# Mutating a minibinder against a fungal kinase-domain protein

The starting design was a 79-residue minibinder that met its target with two helices and two strands. The target was a protein kinase domain-containing protein from *Rhizophagus irregularis*.

Target sequence, possibly a single domain: MSYSKNKLINDALNRSYALLDQNLNSDTFYELRKQILLDDESLTENEKSEAIIIITKIYDYDKLLFNEGTKRICENCNQECLAITYCEYCVRNYLKVKFSNWTSGNVIIDNLIQECQMKTIVPHLIPEWIPYNNLQNIEYLTKGGFSEIYMAIWIDGYFIGWNTERQQLKRYGAHGVVLKRLENVENANQNWIEEVCNLNIKTVDKLI

Starting binder: SLEELRERMVEAAEEMEESGDYTDEDIAEELARMIAEEEYESNGSPAYDSDGGNIQYKLQPILDENGELIWILVPFNIQ

All structures and outcomes here were computed, and none reflects a measurement of binding.

The binder's first helix lay against target T142 and M151, while D24, in the second helix, hydrogen-bonded to the target's G145–S147 backbone. The first strand ran along target H124–Y132, and the second paired with the target strand bearing V178 and K180. Each candidate was compared with the baseline, the best design up to that point. Residues belong to the binder unless marked as the target's.

## 1. A13→R/S45→D

The predicted effect of A13→R/S45→D was negative. The arginine reached beyond target T142 to G144 and I149, while loop residue 45 traded target K5 for a hydrogen bond to target Y172. D24 lost hydrogen bonds to the backbone of target G145 and S147, so arginine may have crowded that site, though neither mutation was tried alone.

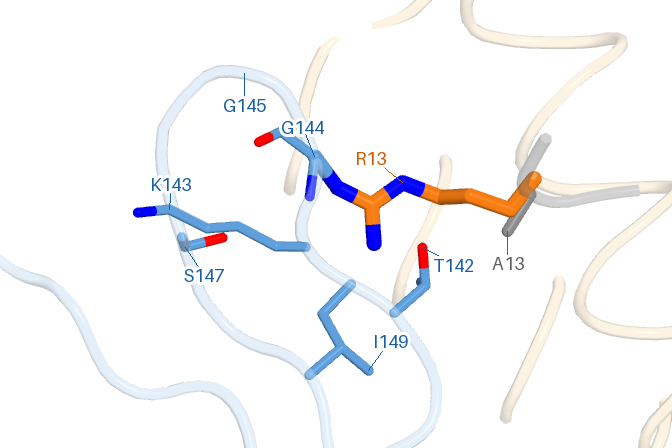
A13→R, with the old side chain gray, the new one orange, and target T142–G145, S147 and I149 blue. Dashes in these pictures mark polar contacts in a single prediction; the discussion ignores those that don't recur across predictions.

## 2. D51→Y

D51→Y left the modelled interface about the same. Neither side chain made steady contact with the target, which probably explains why this loop position could exchange a charge for a ring.

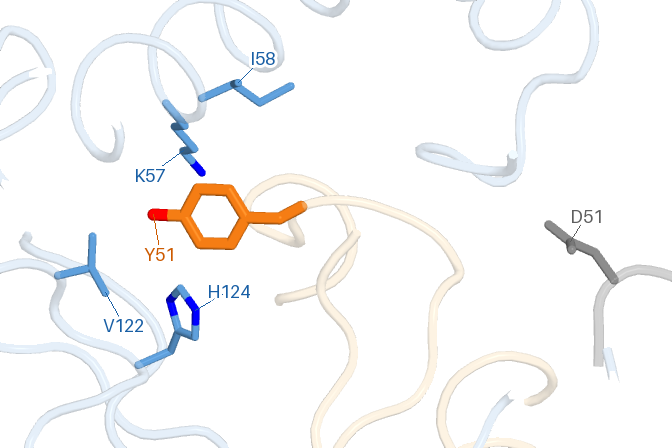
D51→Y near target K57, I58, V122 and H124, with the old binder laid onto the new pose.

## 3. Y57→W

With Y57→W, the binder was predicted to bind more weakly. In the first strand, tyrosine had rested against target K202 and V204 and shared a backbone hydrogen bond with the former. Tryptophan only grazed target T203, suggesting that the larger ring could not sit the same way.

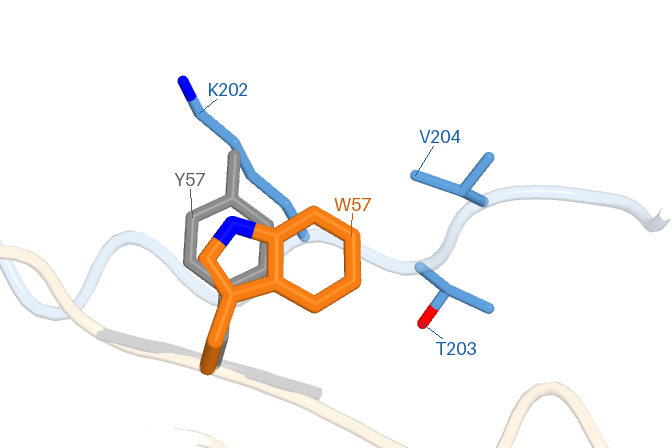
Y57→W beside target K202, T203 and V204.

## 4. A32→D

The modelled interface deteriorated sharply with A32→D. This second-helix alanine had lightly touched target V178, and the mutant could not be placed reliably. Burying a carboxylate beside valine would be costly, but that explanation remains an inference.

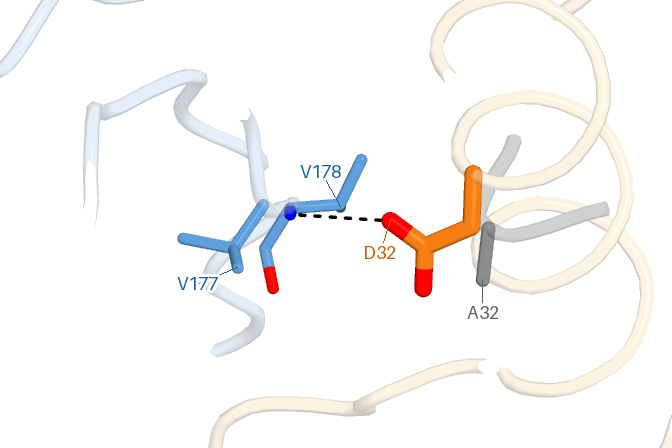
A32→D with target V177 and V178.

## 5. L2→W

With L2→W, the binder was predicted to bind more tightly. At the start of the first helix, leucine had contacted target M151, whereas tryptophan also covered target I153 and G176. A broad ring plausibly suited this nonpolar patch, where glycine leaves room. The candidate became the baseline.

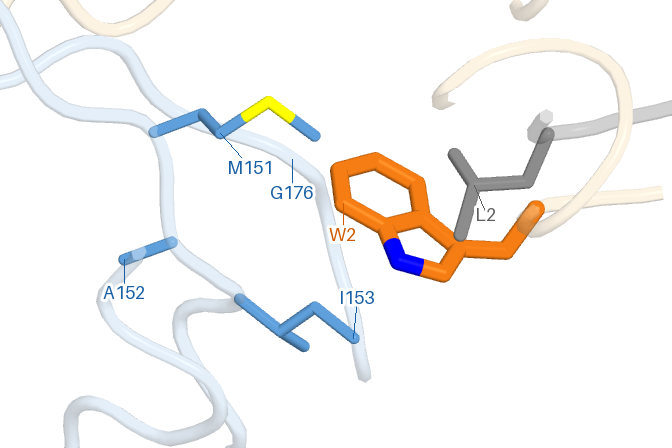
L2→W beside target M151, A152, I153 and G176.

## 6. E17→Q/D51→N

The predicted effect of E17→Q/D51→N was neutral. In the first helix, glutamine kept the hydrogen bond to target T142 and added one to the backbone of target K143, while N51 brushed target M1. Losses elsewhere, including I27 against target T142, may have offset the gain. Neither mutation was kept.

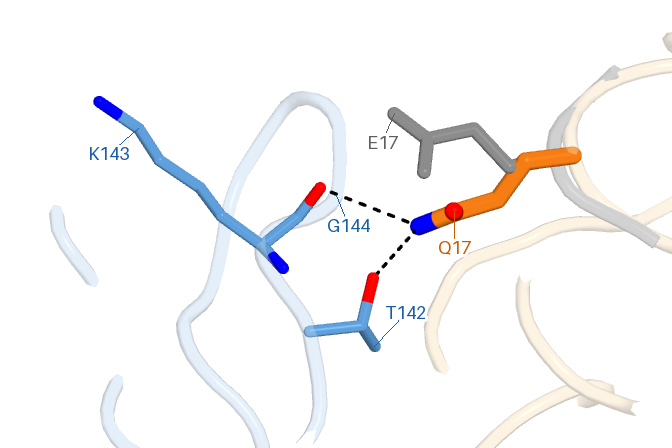
E17→Q near target T142, K143 and G144, with the old binder laid onto the new pose.

## 7. D64→M

D64→M had a negative predicted effect. Methionine lay against target Y132, but the first strand gave up aspartate's salt bridge to target R181. The charge pair was apparently worth more than the nonpolar contact.

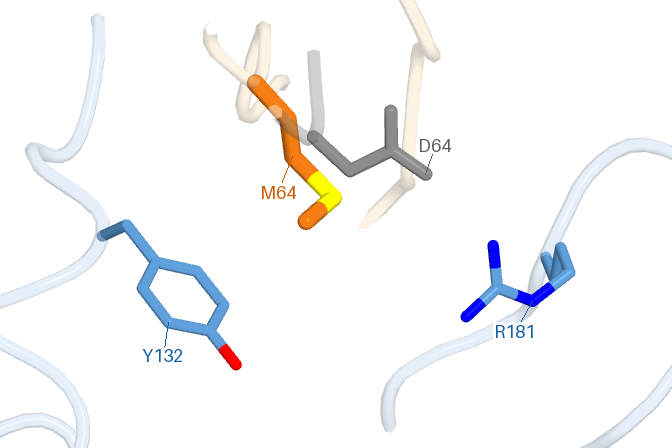
D64→M with target Y132 and R181.

## 8. E39→D/I78→W

The modelled interface deteriorated with E39→D/I78→W. The shorter acid in the second helix hydrogen-bonded to target Y172 instead of Y158. Near the C-terminus, tryptophan reached target Y61 and H124 where isoleucine had no steady partner, but P75 lost its backbone hydrogen bond to target H175. Either mutation could have been responsible.

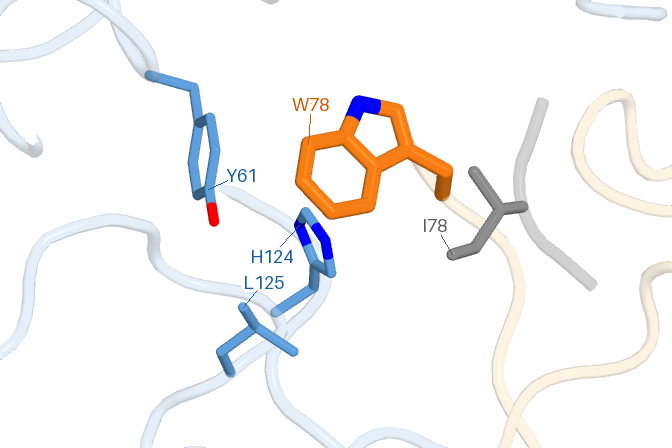
I78→W beside target Y61, H124 and L125.

## 9. E30→Y/W71→L

The modelled interface improved with E30→Y/W71→L. In the second helix, tyrosine gave up glutamate's contacts with target L207 and I208. In the second strand, leucine kept the backbone pairing with target K180 and leaned on that residue, leaving tryptophan's site at target L182, W192 and V196.

Meanwhile L59 gained contact with target V196, and K58 with target L125. The first strand may have settled more favorably, though neither mutation can be credited alone. Both joined W2 in the baseline.

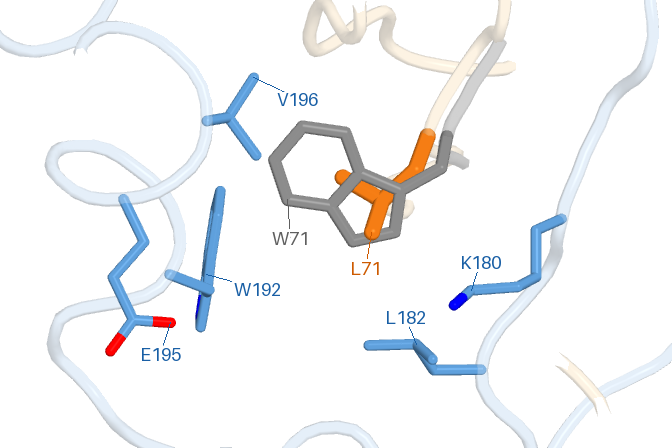
W71→L among target K180, L182, W192, E195 and V196.

## 10. K58→A

The K58→A candidate was predicted to bind more weakly. Lysine had reached from the first strand to hydrogen-bond with the backbone of target H124 and I126, lying along target L125. Alanine only skimmed target N200, and the missing reach and amino group probably account for the loss.

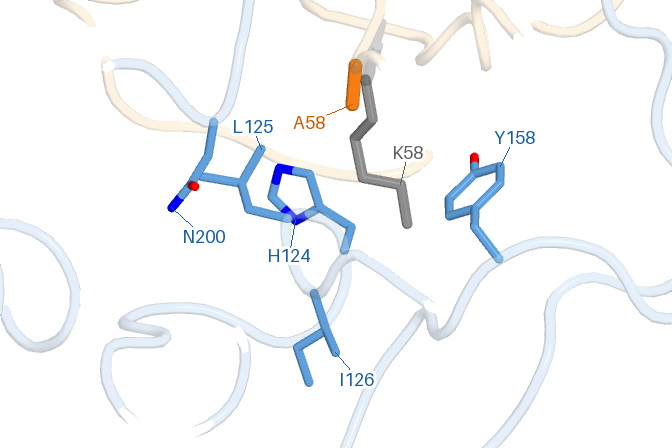
K58→A with target H124, L125, I126, Y158 and N200.

## 11. E17→R

E17→R made little difference to predicted binding and was not kept. Like glutamine, arginine preserved the hydrogen bond to target T142 and added one to the backbone of target K143. Charge seemed unimportant here, since even reversing it was tolerated.

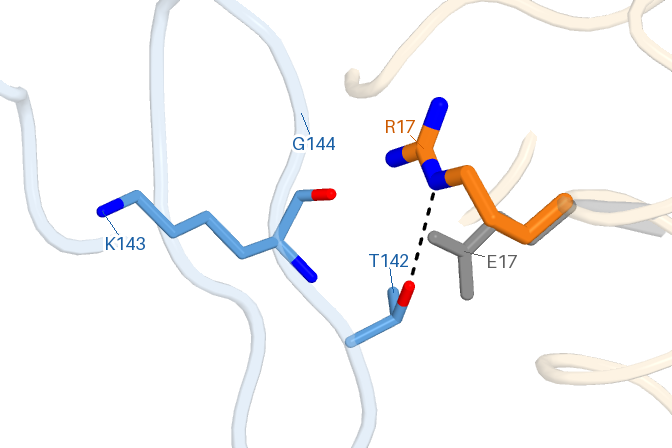
E17→R beside target T142, K143 and G144.

## 12. L63→V/L73→Q

For L63→V/L73→Q, the predicted effect was strongly negative. L63 had nestled against target I109 and W129, which the shorter valine scarcely reached. Q73 kept the backbone pairing with target V178 but put a polar amide beside a nonpolar residue. Either strand may have suffered, and the effects could not be separated.

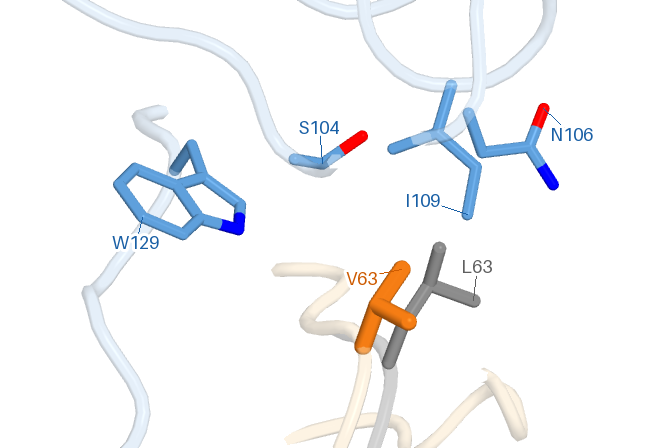
L63→V near target S104, N106, I109 and W129.

## 13. L69→S

After L69→S, the binder was predicted to bind far more weakly. This second-strand leucine had rested against target W192, whereas serine made only glancing contact with target R181 and L182. Several first-strand contacts also disappeared, suggesting that leucine helped seat both strands.

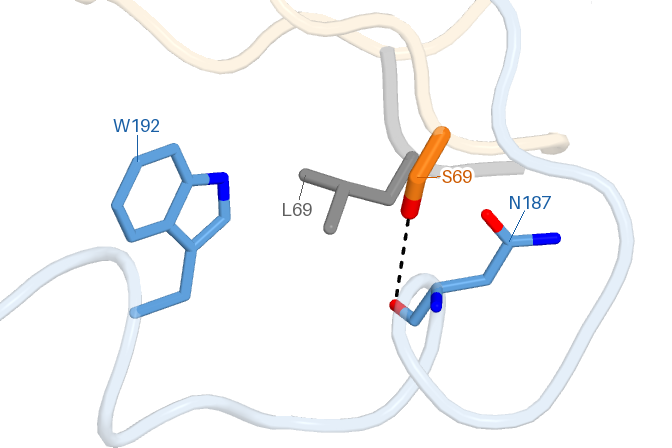
L69→S with target N187 and W192.

## 14. P46→T

The modelled interface was essentially unchanged by P46→T, and the baseline stood. The loop proline had touched target Y3 and S4, while threonine found no steady partner. Those N-terminal contacts apparently contributed little.

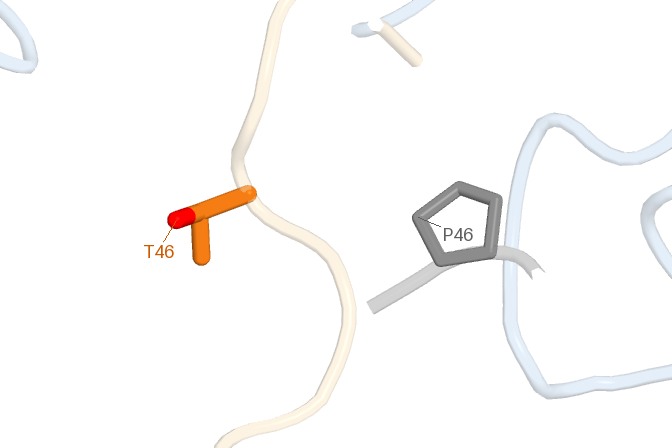
P46→T, with the old binder laid onto the new pose and no target residue near enough to draw.

## 15. E17→K/Q79→N

E17→K/Q79→N had a neutral predicted effect and was not carried forward. Lysine hydrogen-bonded to target T142 and the backbone of target K143, as glutamine and arginine had. The terminal residue stayed peripheral, grazing target Y3 and K57 before and only the latter afterward.

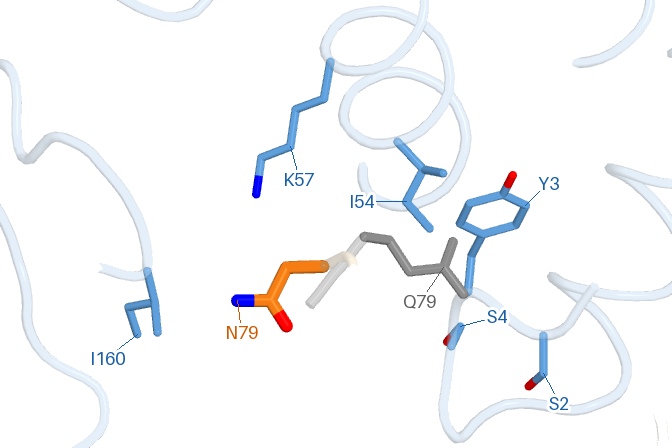
Q79→N with target S2, Y3, S4, I54, K57 and I160.

## 16. I70→K/P75→M

With I70→K/P75→M, the modelled interface deteriorated greatly. Lysine gained a backbone hydrogen bond to target L182, but lost isoleucine's contact with target L179 and brought a positive charge beside target R181. Farther along the second strand, methionine reached target W154 and Y158 while losing proline's contact with target V177 and backbone hydrogen bond to target H175. The pose shifted too. Repulsion and the loss of proline's rigidity were both plausible causes.

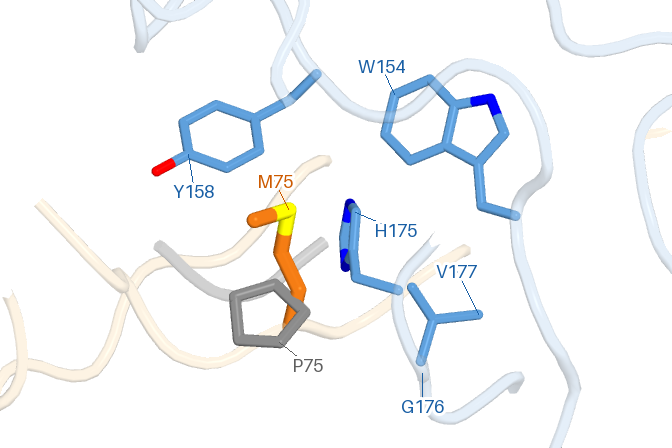
P75→M among target W154, Y158, H175, G176 and V177.

## 17. A47→L

The predicted effect of A47→L was negative. The loop alanine had only brushed target S2, and leucine made no steady contact, so the local contacts did not explain the result. Elsewhere, E39 and V74 lost their interactions with target Y158.

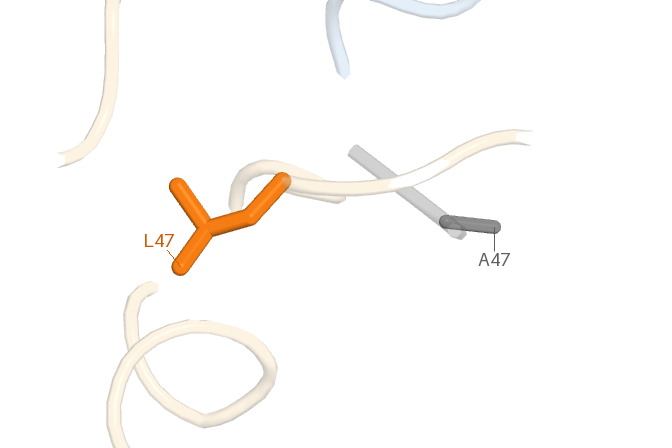
A47→L, with the old binder laid onto the new pose and no target residue near enough to draw.

## The final design and what the target wants

The best design carried L2→W/E30→Y/W71→L. It was predicted to bind far more tightly than the starting design, and its interface was modelled with confidence.

Final binder: SWEELRERMVEAAEEMEESGDYTDEDIAEYLARMIAEEEYESNGSPAYDSDGGNIQYKLQPILDENGELILILVPFNIQ

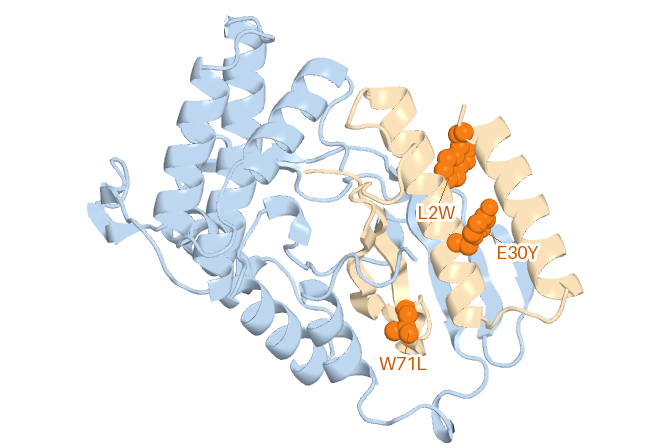
The final complex, with the target pale blue, the binder pale orange and the side chains of L2→W/E30→Y/W71→L as orange spheres.

The predictions favored a binder strand paired with target V178 and K180 and surrounded by nonpolar contacts. Single mutations supported a broad aromatic at position 2 over target M151 and I153, leucine at 69 against target W192, lysine at 58 for the backbone of target H124 and I126, and an acid at 64 for target R181. Paired mutations argued less directly for nonpolar L63, I70, L73 and P75, and for L71 together with Y30.

Position 17 accepted every long polar side chain tried, and loop positions 46 and 51 also tolerated change without benefit. The predictions disfavored aspartate at 32, tryptophan at 57, leucine at 47 and, tentatively, a positive charge beside target R181.